Design review of a minibinder against glutathione-dependent dehydroascorbate reductase

The target was glutathione-dependent dehydroascorbate reductase from flowering plants (Mesangiospermae).

Target sequence: MEDLKLHGFWYSPFTMRVVWTLKLKGLAYENIEEDRYNKSPQLLEYNPVHKKTPVLVHGGKPICESMIIVQYIDELWPQNPLVPHDPYDRAQARFWVAYSEQLVPALPALLQSTSAEEKEKAVQKAWENFKVLEDHWFADKRKFFGGDKINIADIAIGSLFAFFVTIEDIKQVKVLVAERFPLLHLWFDNFKNAPVIKESFPDRD

Starting binder: SPISRYNLRFLEFAIRKLLPKEEADKAVKKLKERSAKGEYDLLRELAVKAKIKYFVDEDDKEEVARARREALEAIAKVAQ

Co-folded model of the target and the binder:
Amino acid sequence: MEDLKLHGFWYSPFTMRVVWTLKLKGLAYENIEEDRYNKSPQLLEYNPVHKKTPVLVHGGKPICESMIIVQYIDELWPQNPLVPHDPYDRAQARFWVAYSEQLVPALPALLQSTSAEEKEKAVQKAWENFKVLEDHWFADKRKFFGGDKINIADIAIGSLFAFFVTIEDIKQVKVLVAERFPLLHLWFDNFKNAPVIKESFPDRD
Amino acid sequence: SPISRYNLRFLEFAIRKLLPKEEADKAVKKLKERSAKGEYDLLRELAVKAKIKYFVDEDDKEEVARARREALEAIAKVAQ
Repeated sequence: MEDLKLHGFWYSPFTMRVVWTLKLKGLAYENIEEDRYNKSPQLLEYNPVHKKTPVLVHGGKPICESMIIVQYIDELWPQNPLVPHDPYDRAQARFWVAYSEQLVPALPALLQSTSAEEKEKAVQKAWENFKVLEDHWFADKRKFFGGDKINIADIAIGSLFAFFVTIEDIKQVKVLVAERFPLLHLWFDNFKNAPVIKESFPDRD
Repeated sequence: SPISRYNLRFLEFAIRKLLPKEEADKAVKKLKERSAKGEYDLLRELAVKAKIKYFVDEDDKEEVARARREALEAIAKVAQ
């Protein structure tokens, strides 16, 4: 009926952003699980520039880039908005969405690390960005960046923190350390336990 | 403590991706039996090995091959 198809990897943080958004909006969609080792011809046709998931196909038209897709969905289904109405609040949310890109290089750096020295270096690089979040994200001790409700900044950053949980499990390393980043840790607990989010969030043993 | 639903899901996902259907069905049945018996530490260890294959750089052919071998070894232990 809505003719929404999502090409993704169920375990990808960037696909998670779109899945959470669709579920927060109560939207039905067809899930098309891609294979990162054998990408479909459809995926390559829909996103020829980057050749990556996620791709949302709406009425046969592809929308690429996870945070572009999230905002596209929010615009078309504006109930319970994820993008703030106030232009200044919207600019601030978008600033932190853009800032989340600074976290991304730590992901492959940790995953590809083989020595204790490489691992330590990758963790310290992630911590430089965590300190920025700790110092500037929670000025008024809000539950989420969006206040009482999740907004696009929570989704962008929360997906990357879900992935850090997976990395900690694989590499046997502590990245989010509550003693160092108590406000960020508190925000993360709020986010991972939020309705809808918690249903698909990577839980730990 | 019980194995997470995420690690269980990932182990089943890896089994179904790496084994032919008949072998995968048998291994998934054994996985569920082991989980019901409370073999959580073993299954968590094996789930981690199965996950690694899907997070290595796909352009690093040596790591892809190594991670695939380790995932298959983990799956074989589940199926025992």

Nothing was assayed, and all structures and effects on binding are a model's predictions.

The first design made the edit R9V in the binder's first helix, where Arg9 packed against target Trp10. With this edit, binding would probably be severely compromised. The model could no longer place the binder with confidence. A short, branched valine may be unable to replace the long, charged side chain lying against the tryptophan.

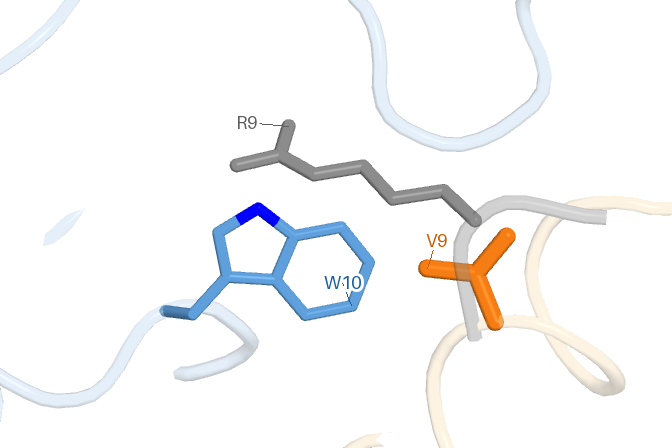
R9V beside target Trp10, with the old side chain gray, the new one orange and target residues blue. Here and below, any dashes link polar atoms that lie close in one sampled model; the text goes by what most predictions agree on, which may be fewer bonds.

R5V replaced an arginine in the same helix that formed a salt bridge with target Asp203 and hydrogen-bonded to the backbone of target Lys198. The thing to know about this edit is that it weakened the predicted interaction. Val5 only grazed Asp203, and losing the charge pair and hydrogen bonds was the likely cost.

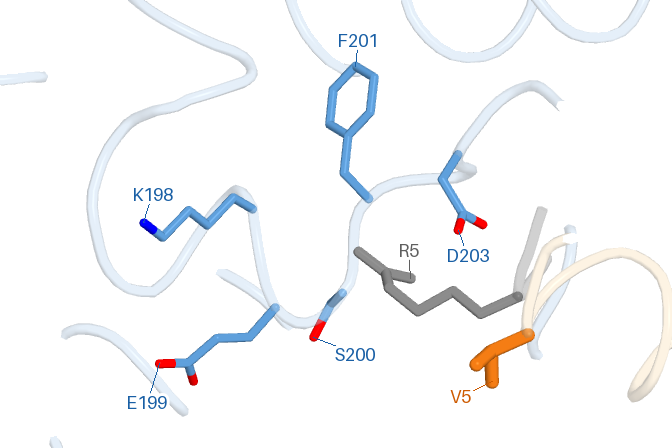
R5V near target Lys198 and Asp203.

F13M changed a first-helix phenylalanine that rested on target Trp10 and Tyr11. With it introduced, predicted affinity fell steeply. No reliable pose emerged, suggesting that a flexible methionine was a poor substitute for a flat ring against these aromatics.

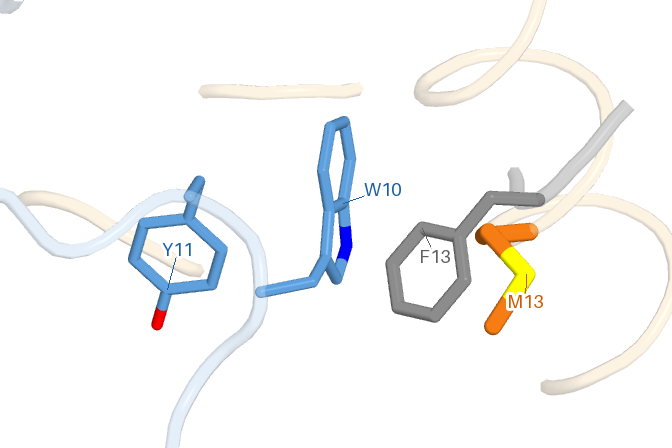
F13M beside target Trp10 and Tyr11.

L19V+A47I altered a binder loop residue and a third-helix residue, neither in steady contact with the target. When the pair was introduced into the parent, still the starting binder, predicted binding improved, and this design became the parent. Ile47 packed on target Ile170, while Val19 made no lasting contact. The pose also shifted, with binder Ser4 moving its hydrogen bonds from target Asp205 to Asp169. The new hydrophobic contact was a plausible cause, but neither edit was tested alone.

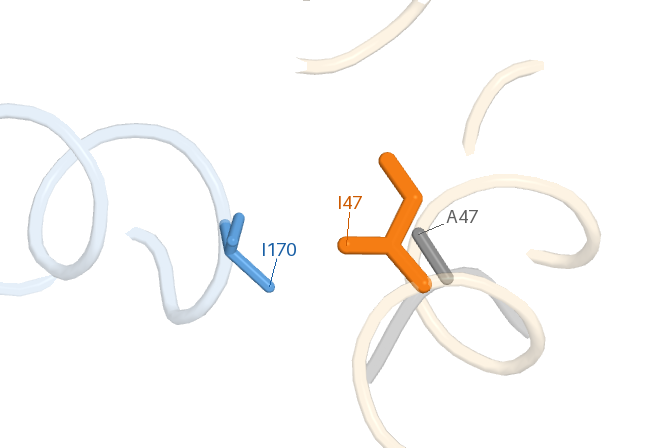
A47I beside target Ile170, with the old binder laid onto the new pose.

F13M was then tried in this parent, where binder Phe13 packed on target Phe9 and Trp10. The prediction: a worse binder. Met13 touched target Tyr11 instead of those two rings. The penalty was smaller than before, but both results pointed to a preference for an aromatic side chain.

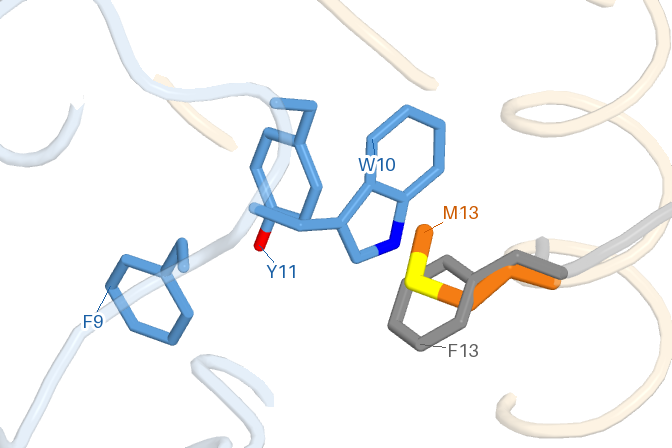
F13M among target Phe9, Trp10 and Tyr11.

S4F replaced the serine in the binder's N-terminal loop that hydrogen-bonded to target Asp169 and touched target Arg204. With this edit, binding would probably be about the same. Phe4 packed on Asp169, and binder Pro2 and Ile3 gained target contacts, perhaps offsetting the lost hydrogen bonds. The parent kept its serine.

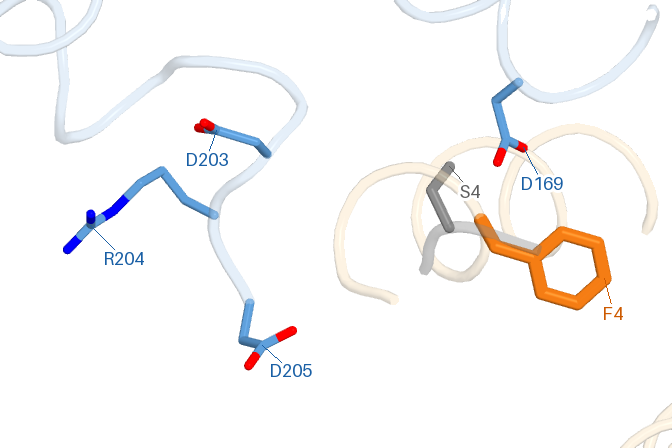
S4F near target Asp169 and Arg204.

R9M returned to the binder arginine lying against target Trp10. This edit greatly weakened the predicted interaction. Met9 still packed on Trp10 and also reached target Tyr11, although binder Tyr6 lost its contact with Tyr11. The contacts alone did not explain so large a drop. Since valine and methionine both lack a charge, an attraction between the arginine's cation and the tryptophan ring may have mattered.

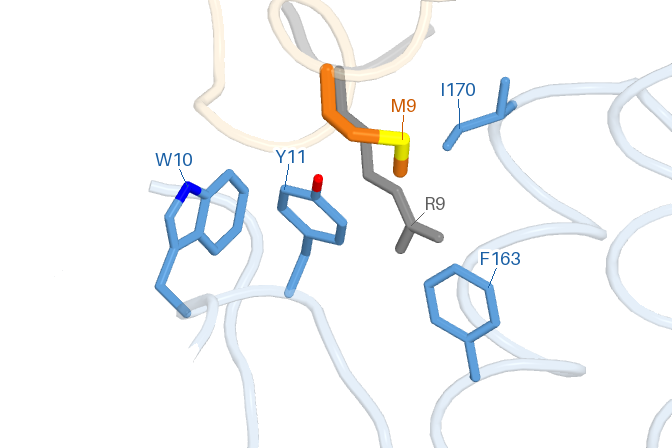
R9M near target Trp10 and Tyr11, with the old binder laid onto the new pose.

Y6L changed a first-helix tyrosine that packed on target Trp10, Tyr11, Thr166 and Pro202 and hydrogen-bonded to the Trp10 backbone. With it introduced, computed affinity held roughly steady. Leu6 kept that packing and added contact with target Asp203, including a hydrogen bond from its own backbone. The ring and hydroxyl seemed dispensable, but the edit was not carried forward.

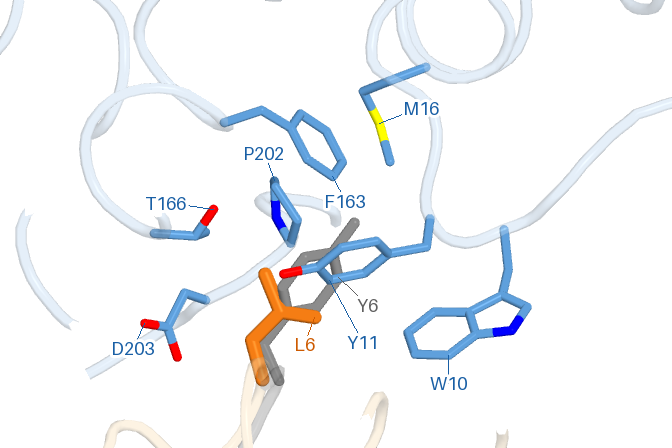
Y6L among target Trp10, Tyr11, Thr166, Pro202 and Asp203.

Y6L+F55W combined that edit with one in the binder's third helix, where Phe55 now only brushed target Tyr11 and Arg36. When both entered the parent, predicted binding declined. Trp55 packed on target Leu107, Pro108 and Leu111, while Leu6 no longer touched target Thr166. Because Y6L alone was neutral, the tryptophan was the likelier cause, perhaps by nudging the binder out of its best fit.

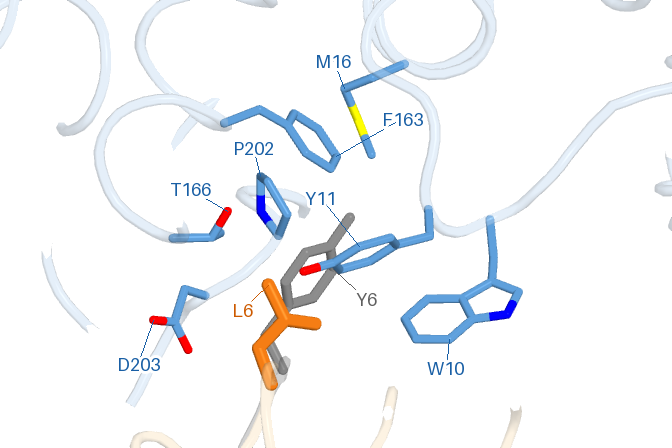
Y6L, from Y6L+F55W, near target Trp10, Tyr11, Thr166 and Pro202.

K51N replaced a third-helix lysine that lay against target Tyr11, Leu111 and Ile170. The model's verdict: a better binder, which became the parent. Asn51 retained only the Leu111 contact, and binder Arg44 gained a hydrogen bond to the backbone of target Ile170. A smaller, neutral residue probably spared the cost of holding a charge against this largely hydrophobic patch.

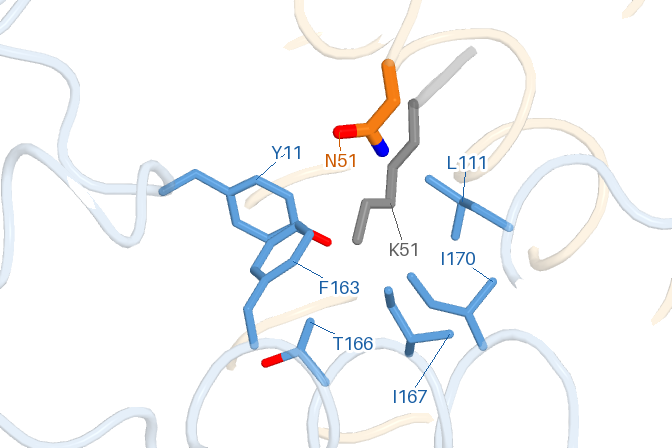
K51N near target Tyr11, Leu111 and Ile170.

L18A shortened a leucine in the binder's first helix that packed on target Tyr37. With this edit, binding would probably be compromised. Ala18 made no steady contact, and neighbouring Lys17 also lost its hold on Tyr37. The leucine may have supported this edge of the interface, and contacts gained by binder Tyr6 and Tyr54 apparently did not compensate.

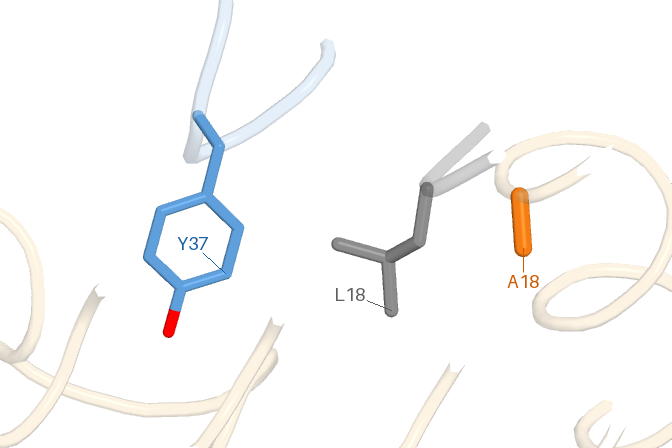
L18A beside target Tyr37.

K53L changed a third-helix lysine that packed on target Arg36 and Tyr37 and hydrogen-bonded to the Tyr37 backbone. This edit strengthened the predicted interaction and was carried forward. Leu53 packed on Tyr37, and its backbone hydrogen-bonded to both target residues. Binder Asn51 gained a hydrogen bond to target Tyr11, and binder Lys17 regained a salt bridge with target Asp35, though Lys17 and Leu18 left Tyr37. Leucine likely suited the aromatic ring while removing a positive charge beside Arg36.

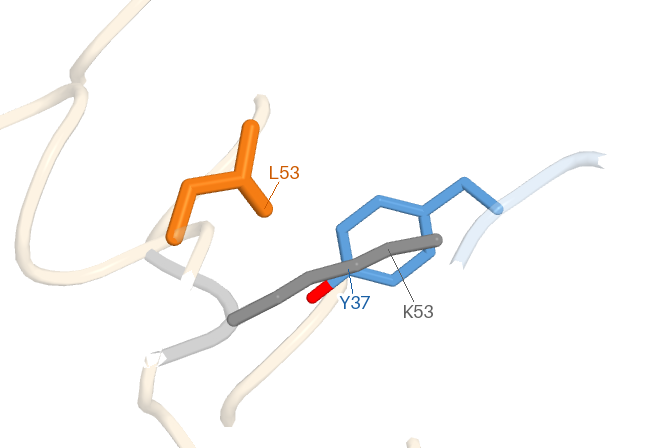
K53L beside target Tyr37, with the old binder laid onto the new pose.

K17Y replaced the first-helix lysine that formed that salt bridge with target Asp35. With it introduced, predicted affinity fell. Tyr17 packed on Asp35 and target Tyr37, while binder Tyr54 lost contact with Tyr37 and binder Phe13 with target Trp10. The new ring apparently could not make up for the charge pair and the disturbed packing.

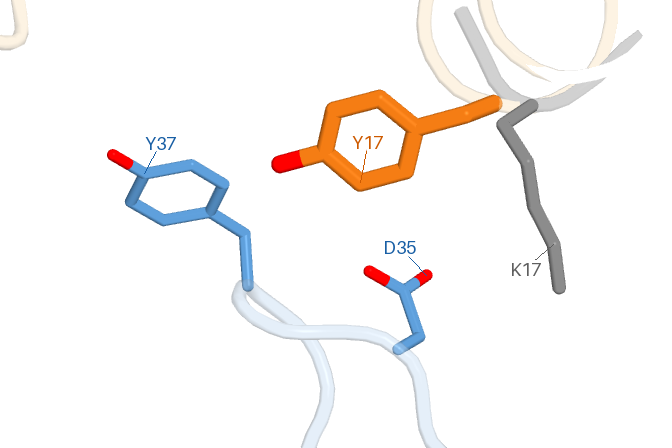
K17Y near target Asp35 and Tyr37.

L11I+N51Y changed binder Leu11, which had no steady target contact, and binder Asn51, which hydrogen-bonded to target Tyr11 and packed on it and Leu111. When these edits entered the parent, modelled binding declined. Ile11 stayed clear of the target. Tyr51 packed on target Leu111, Phe163, Thr166 and Ile170, but the hydrogen bonds to Tyr11 from binder positions 51 and 7 disappeared. The bulky ring may have disrupted this polar network, although an effect of L11I could not be excluded.

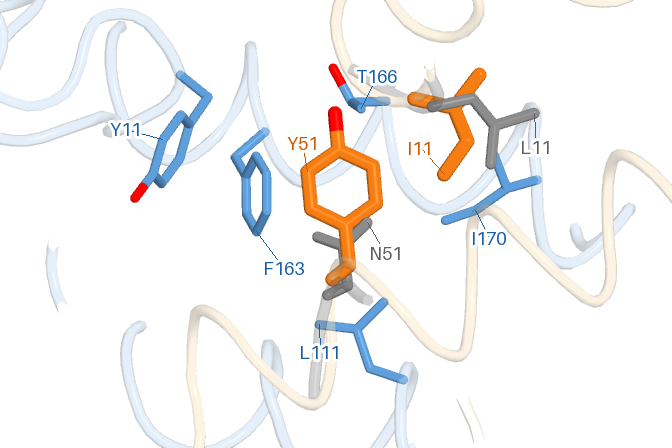
N51Y, from L11I+N51Y, near target Tyr11, Leu111, Phe163, Thr166 and Ile170.

Y6T put a small polar residue in place of binder Tyr6, which packed on target Trp10, Tyr11, Thr166 and Pro202. The prediction: little change in binding, so the parent stood. Thr6 kept only Tyr11 from that group but hydrogen-bonded to target Asp203, as did the backbone of binder Arg5. Polar contacts seemed to make up for the lost packing.

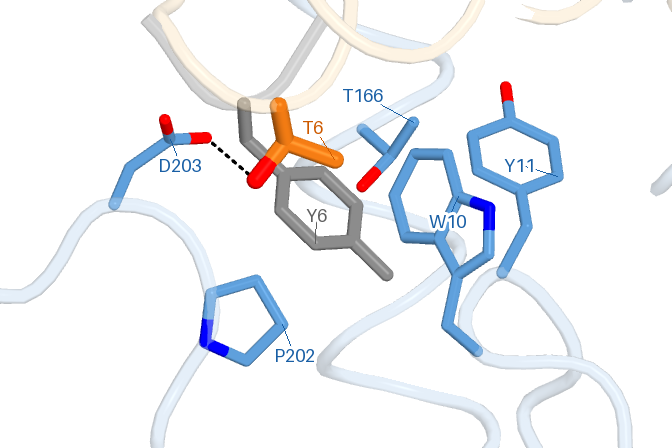
Y6T among target Trp10, Tyr11, Thr166, Pro202 and Asp203.

The best design overall carried L19V+A47I+K51N+K53L. It was predicted to bind far better than the starting binder, with a confidently modelled interface.

Final binder: SPISRYNLRFLEFAIRKLVPKEEADKAVKKLKERSAKGEYDLLRELIVKANILYFVDEDDKEEVARARREALEAIAKVAQ

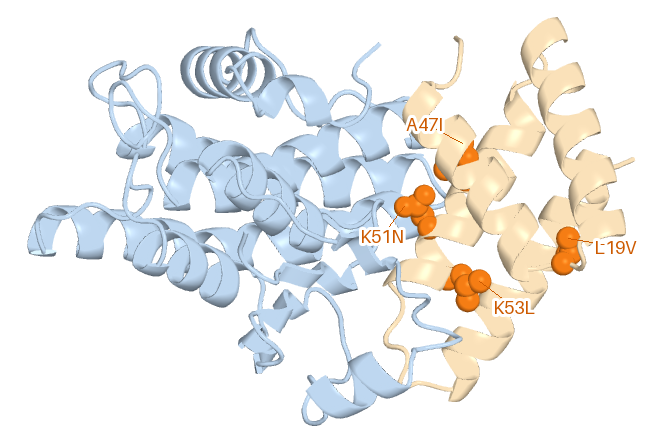
The whole final complex, with the target pale blue, the binder pale orange and side chains that differ from the start as orange spheres.

The predictions favored a binder whose first helix covered target Phe9, Trp10 and Tyr11, with arginine at binder position 9 and an aromatic ring at 13. Binder Phe10 also lay there but was never varied. Position 6 was permissive, accepting tyrosine, leucine or threonine, and position 4 took serine or phenylalanine. Positive residues were favored opposite target acids: binder Lys17 at Asp35, and binder Arg5, tested only in the starting pose, at Asp203.

Along the binder's third helix, the predictions favored a small, neutral, polar Asn51 by target Tyr11 and Leu111, a hydrophobic Leu53 on target Tyr37, and Ile47 on target Ile170, the latter tested only together with Val19. Binder Arg44 and Glu58 formed untested salt bridges, the first with target Asp169 and the second with Arg36 and Lys39. The predictions argued against stripping the charge from binder positions 5, 9 or 17, losing the ring at 13, shortening Leu18, leaving lysines at 51 and 53 and, less certainly, placing larger aromatics at 51 or 55.